A binder for this site on a glutaredoxin domain-containing protein, from the bacterial candidate phyla, faces a mixed surface. Acidic and amide side chains, which are costly to strip of water, lie beside a tyrosine and nonpolar loop residues that favor burial. The problem is to cover one kind without leaving the other short of partners.

The target's sequence is: MSKITIYSTATCGYCKMLKSYLQSKDIDYDEKHADQDQKLAEELYEKSGQLGVPFTIIEKEDGTVEKVLGFDRNKINSVLGIA

The starting binder is a nanobody: QVQLQESGGGLVQAGGSLRLSCAASERSPSIKAMGWFRQGPGKEREFAAAIFLDPGITYYADSVKGRFTISRDNDKNTVYLQMNSLKPDDTAVYYCAASETSDLRRITKPDEYNYWGQGTQVTVSS

Computed backbone of the complex, before any changes:
């Protein structure tokens, strides 16, 4: 199973859409609330080079790590193998 | 042209609280963050807090973290600085500022802010 981490904020509409999409596919994820913890905002910046959300890190079983900025459904589907 | 107007300054006893407001005269899509700087007597202007307007991420100087909270009212083009547990060292003129940067490393630097208010005095007595 891939390990999925989503950086989000409370006011982010695309974050809500991404979470709803993954939930509709019965896909688990961890959420990091970058607006609630300054360390998470710093982590988001270090890992993505920017502060935009959603930002998704997908760690596949084979050890590869994919990073997706925004709600890019096509890239999410490709990385996770969703048809 | 965006203009910034602070309010809410005043005299308060140590341990007390104040809430500063900063109203922007208009929305501008080029403005990515708003923040507060302060200048104590005989000191350089220093960063206190900032908020990136989209997506609402906040950032604080170590000296105020846990005591100050920056927030915004999307409907009124207004940001706020709630200051709790005030100390005499917090005495300063507080300036609202707006920046076109979305870069976390730059948000603490006065030179990265394009628009400035005129300042409001906060005095914390012991």
């Amino acid at each position: 199973m891939s390990k999925i981490t989503i950086y989000s904020t409370a006011t982010c509409g695309y974050c809500k859409m991404l979470k709803s999409y993954l939930q509709s596919k019965d896909i688990d994820y961890d959420e990091k609330h970058a607006d609630q913890d300054q360390k998470l905002a710093e982590e988001l910046y270090e890992k993505s080079g920017q502060l935009g959300v959603p930002f998704t890190i997908i760690e596949k079983e084979d050890g590869t790590v994919e990073k997706v900025l925004g709600f890019d459904r096509n890239k999410i589907n490709s990385v996770l193998g969703i048809a | 042209q965006v203009q910034l107007q602070e309010s809410g300054g005043g005299l308060v006893q140590a341990g007390g609280s104040l809430r500063l407001s900063c109203a922007a005269s208009e929305r501008s899509p080029s403005i990515k963050a708003m923040g507060w700087f302060r200048q104590g007597p005989g000191k350089e202007r220093e960063f206190a807090a900032a908020i990136f307007l989209d997506p609402g991420i906040t950032y604080y100087a170590d000296s105020v973290k846990g005591r100050f909270t920056i927030s915004r009212d999307n409907d009124k083009n207004t940001v706020y600085l709630q200051m709790n547990s005030l100390k005499p060292d917090d005495t300063a003129v507080y300036y609202c500022a707006a920046s076109e940067t979305s870069d976390l490393r730059r948000i603490t630097k006065p030179d990265e802010y394009n628009y400035w208010g005129q300042g409001t005095q906060v005095t914390v007595s012991s």

Residues are numbered sequentially along each chain, not by an antibody scheme. Every structure and every effect on binding described here comes from computation, not experiment. Each design is made from, and compared with, the best one so far, called the baseline.

The first design swaps L to F at position 104, in the binder's CDR3, where leucine rests against the target's E42, Y45 and L51. Predicted affinity falls sharply, and leucine stays. The variant has no reliable modelled pose, so it is only an inference that the ring is too large or rigid for this spot.

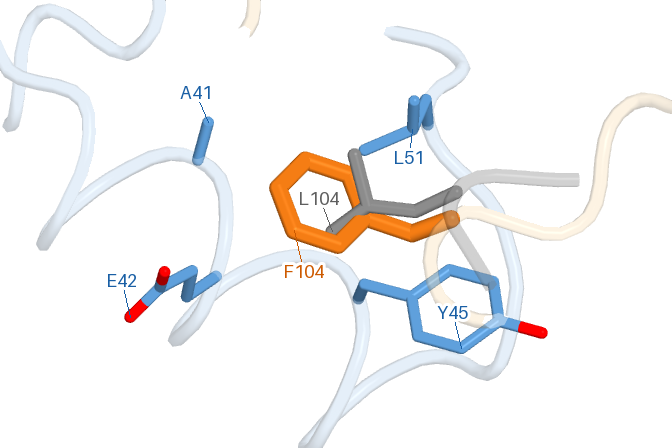
L to F at position 104, with the old side chain gray, the new one orange, and target residues A41, E42, Y45 and L51 blue. In every panel, a dashed line is a polar contact in that particular model; some don't hold up in repeat predictions, and the text doesn't count them.

Next door comes R to Y at position 105, where arginine lies against the target's Y45. This swap is predicted to improve binding and enters the baseline. Tyrosine keeps that contact, packs against the target's E42 and hydrogen-bonds to its E46. A ring tipped with a hydroxyl plausibly suits this aromatic and acidic patch, at least in this version of the binder.

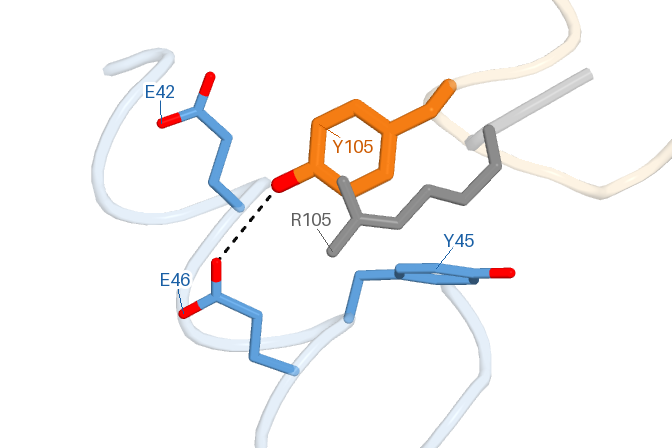
R to Y at position 105, beside target E42, Y45 and E46.

In CDR2, the third design swaps Y to L at position 59. The tyrosine contacts the target's Q38 and E42 and hydrogen-bonds to the latter. Predicted affinity falls, so the swap is dropped. Leucine retains only Q38, probably because it lacks the reach and the hydroxyl to engage E42. Nearby, binder P55 gains contact with target L51, while binder I57 loses target T9.

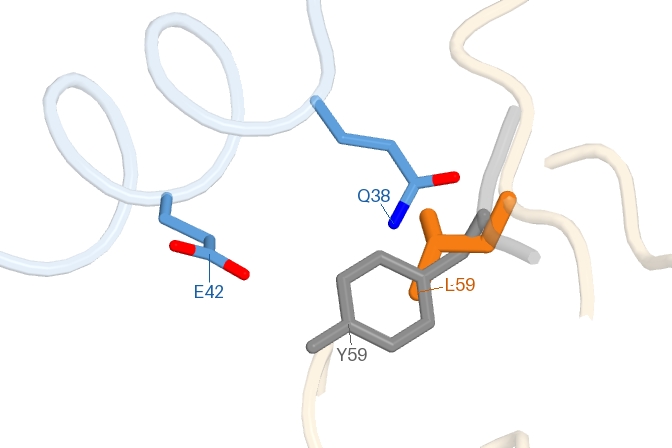
Y to L at position 59, with target Q38 and E42.

The fourth design swaps S to T at position 102, a CDR3 residue that only grazes the target's Y45 and L51. Predicted affinity is essentially unchanged, and serine remains. Threonine is just as peripheral, so its extra methyl group apparently finds little to cover.

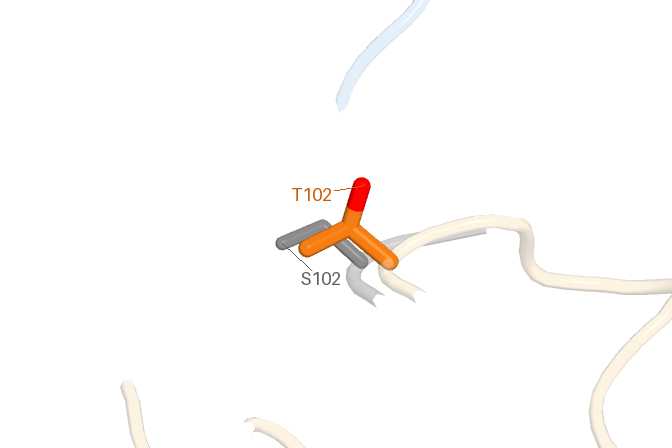
S to T at position 102, with no target residue close enough to draw.

The fifth design combines G to I at position 56 with D to S at position 111. The glycine, in CDR2, brushes the target's D35, while the aspartate, in CDR3, has no lasting target contact. Predicted affinity rises, and both swaps are carried forward. I56 only skims target T9 and D35, and S111 stays uninvolved. Binder P55 gains packing against target L51 but loses its backbone hydrogen bond to T9. The loop may have shifted, but the contacts do not clearly explain the gain, and neither swap can be credited alone.

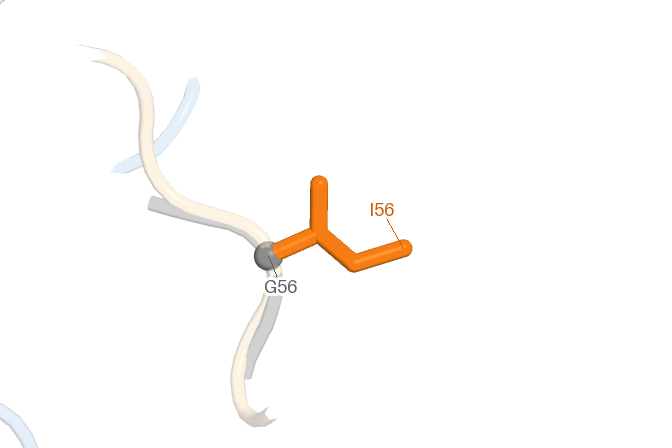
G to I at position 56, with no target residue in drawing range.

The sixth design swaps K to R at position 109, a CDR3 residue without a steady partner on the target. Predicted binding holds level, and lysine is kept. Arginine finds no partner either, as might be expected when the same charge is placed outside the interface.

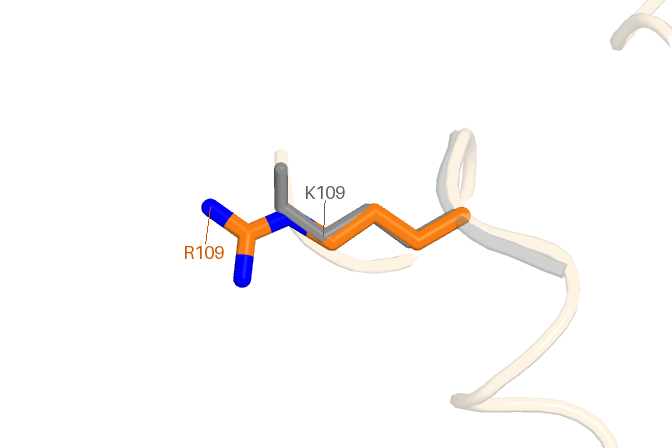
K to R at position 109, with no target residue near enough to show.

The seventh design swaps Y to W at position 105, where tyrosine packs against target E42 and Y45 and hydrogen-bonds to E46. The change is predicted to impair binding severely and is discarded. Tryptophan contacts only Y45. Arginine had that same single partner, so the size of the loss may also reflect difficulty in accommodating the bulky indole.

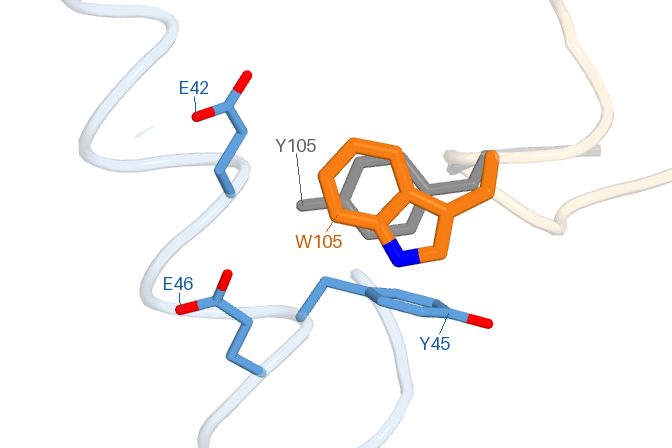
Y to W at position 105, near target E42, Y45 and E46.

The eighth design swaps Y to N at position 59, replacing the ring that spans target Q38 and E42. Predicted affinity drops steeply, leaving the baseline as it is. This variant cannot be placed on the target with confidence. Together with the leucine result, it suggests that neither a short polar group nor a nonpolar one replaces tyrosine's combination of length, surface and hydroxyl.

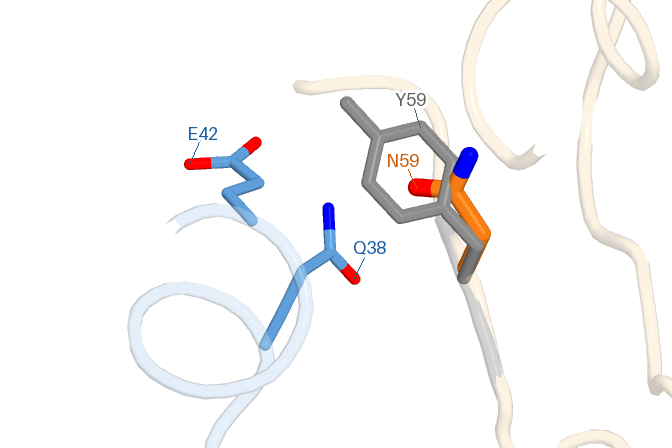
Y to N at position 59, laid onto the baseline's pose beside target Q38 and E42.

The ninth design pairs I to F at position 56 with L to F at position 104. The isoleucine lightly touches target T9 and D35, and the leucine sits against E42, Y45 and L51. Predicted affinity falls a long way, and neither swap is kept. F56 remains marginal, near target T9, T11 and D35, while F104 adds target A41 to leucine's contacts. Binder Y105 gains a hydrogen bond to target E42, but binder Y59 loses both its bond and its packing there, and binder I57 loses target T9. The ring at 104 may disturb the arrangement around E42. It is the likelier cause, having been harmful alone, though F56 could contribute.

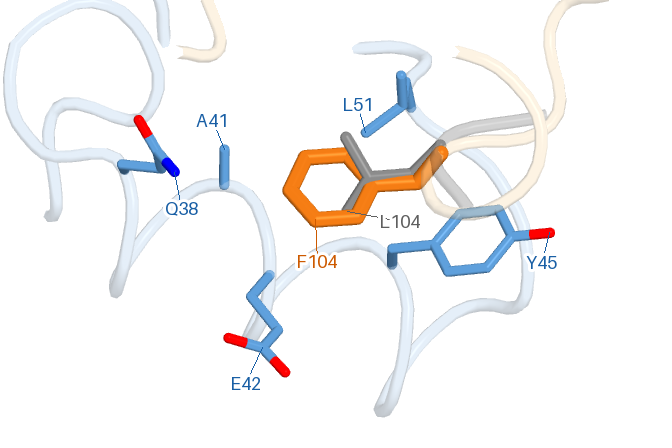
L to F at position 104, among target Q38, A41, E42, Y45 and L51.

The tenth design joins D to E at position 103 with L to Y at position 104. The aspartate hydrogen-bonds to the target's Y45, which the leucine contacts along with E42 and L51. The pair is predicted to impair binding greatly and is set aside. No dependable pose emerges. Another aromatic ring at 104 may fit poorly, but its effect cannot be separated from that of the longer acid.

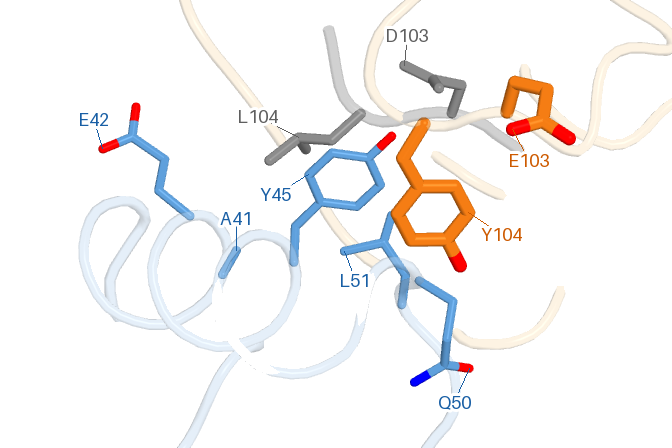
D to E at position 103 and L to Y at position 104, laid onto the baseline's pose with target A41, E42, Y45, Q50 and L51.

The eleventh design swaps P to W at position 55 and I to L at position 57. Both old residues pack against the target's T9 and L51, and proline also meets V53. Predicted affinity falls heavily, so both are retained. In the variant, W55 contacts target L51 and G52, while L57 merely grazes A34 and L51. Packing against T9 and V53 is gone from these positions, which suggests that shape matters beyond nonpolar character, although either swap could be responsible.

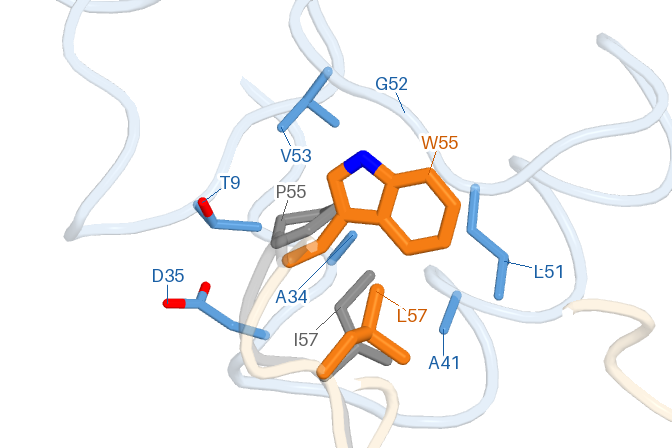
P to W at position 55 and I to L at position 57, with target residues including T9, A34, L51, G52 and V53.

The twelfth design swaps Y to R at position 105, restoring the starting residue where tyrosine engages target E42, Y45 and E46. Predicted affinity is about the same, and tyrosine stays. Arginine again contacts only Y45, so the contacts do not explain why tyrosine's earlier advantage disappears. Attraction to the nearby glutamates may compensate, with the balance depending on the rest of the binder.

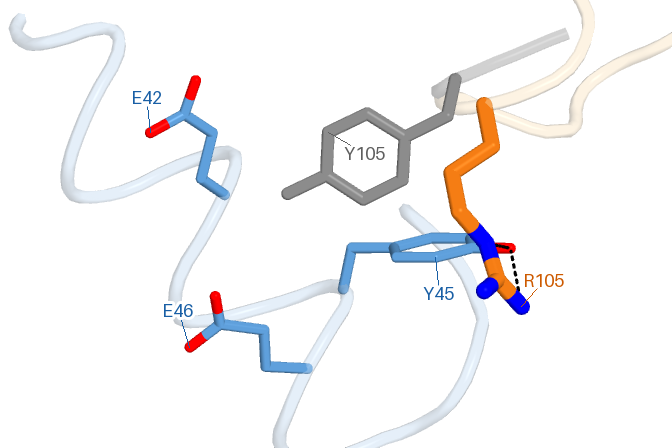
Y to R at position 105, alongside target E42, Y45 and E46.

The thirteenth design swaps T to P at position 58, in CDR2, where threonine makes glancing contact with the target's Q38. The swap is predicted to improve binding and joins the baseline. Proline packs against the target's D35. Because its ring restricts the backbone, it may also steady the binder's neighboring contact residues, I57 and Y59.

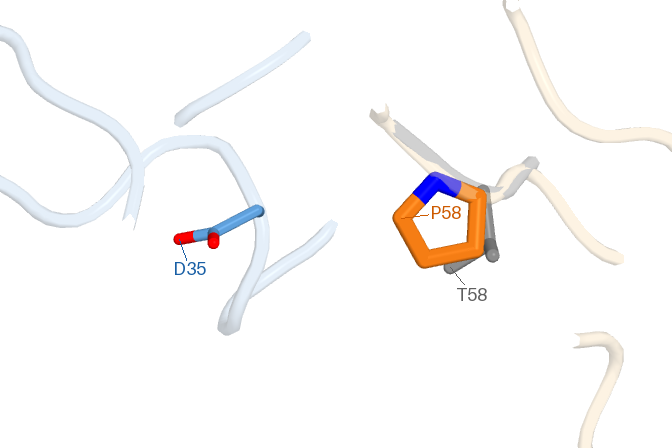
T to P at position 58, next to target D35.

The fourteenth design swaps L to E at position 104, where leucine meets target E42, Y45 and L51. Predicted affinity plunges, and leucine is kept. The modelled placement is too uncertain to give contacts. A carboxylate here would probably lose water and face repulsion from E42, while offering less nonpolar surface.

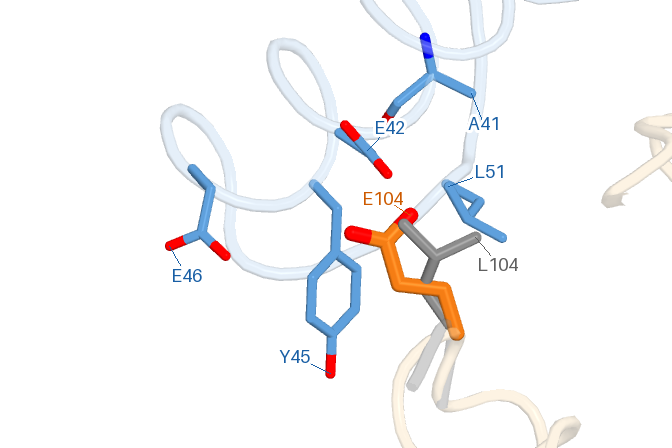
L to E at position 104, laid onto the baseline's pose with target A41, E42, Y45, E46 and L51.

The fifteenth design repeats Y to R at position 105, now with P58 present. Tyrosine still lies against target E42 and Y45 and bonds to E46. Predicted binding shows no appreciable change, and the baseline stands. Arginine keeps only Y45, further evidence that the E46 hydrogen bond is dispensable in these models.

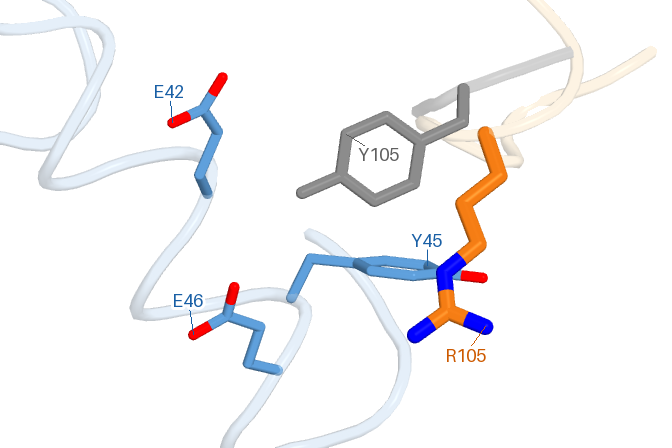
Y to R at position 105, shown with target E42, Y45 and E46.

The sixteenth design revisits Y to L at position 59, where tyrosine still covers target Q38 and E42 and bonds to E42. Predicted affinity falls sharply, and the swap is rejected. Leucine again holds only Q38. Losing E42 is the likely cause, though it does not explain why the penalty is larger than before.

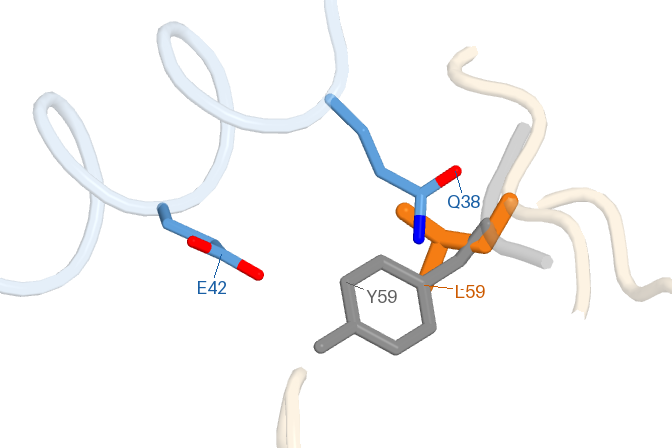
Y to L at position 59, beside target Q38 and E42.

The best design overall is the thirteenth, which has a confidently modelled interface and is predicted to bind far better than the starting nanobody. It carries G to I at position 56, T to P at position 58, R to Y at position 105 and D to S at position 111.

Its sequence is: QVQLQESGGGLVQAGGSLRLSCAASERSPSIKAMGWFRQGPGKEREFAAAIFLDPIIPYYADSVKGRFTISRDNDKNTVYLQMNSLKPDDTAVYYCAASETSDLYRITKPSEYNYWGQGTQVTVSS

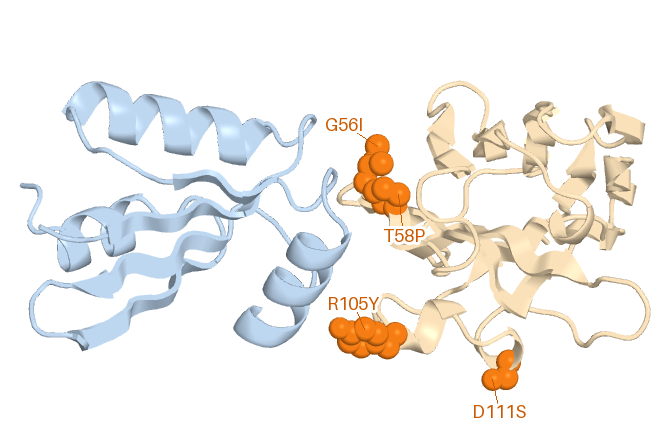
The whole final complex, with the target pale blue, the binder pale orange, and side chains that differ from the start as orange spheres.

Against the target's loops, the predictions favor closely fitted nonpolar side chains in CDR2. Binder F52, P55 and I57 gather around target L51, with P55 also covering T9, G52 and V53, and binder P58 adds contact with D35. The binder's I56 and S111 are favored as a pair, for unclear reasons.

Against the helical residues, they favor tyrosine at binder position 59, to span Q38 and bond to E42, and leucine at 104, to fit against E42, Y45 and L51. Hydrogen bonds from the binder's Y60 backbone to target Q38 and from its D103 to target Y45 complete the modelled interface, though neither is tested alone. Position 105 accepts tyrosine or, in the later baselines, arginine. The predictions argue against shorter side chains at 59, aromatic or acidic ones at 104, tryptophan at 105, and tryptophan at 55 combined with leucine at 57.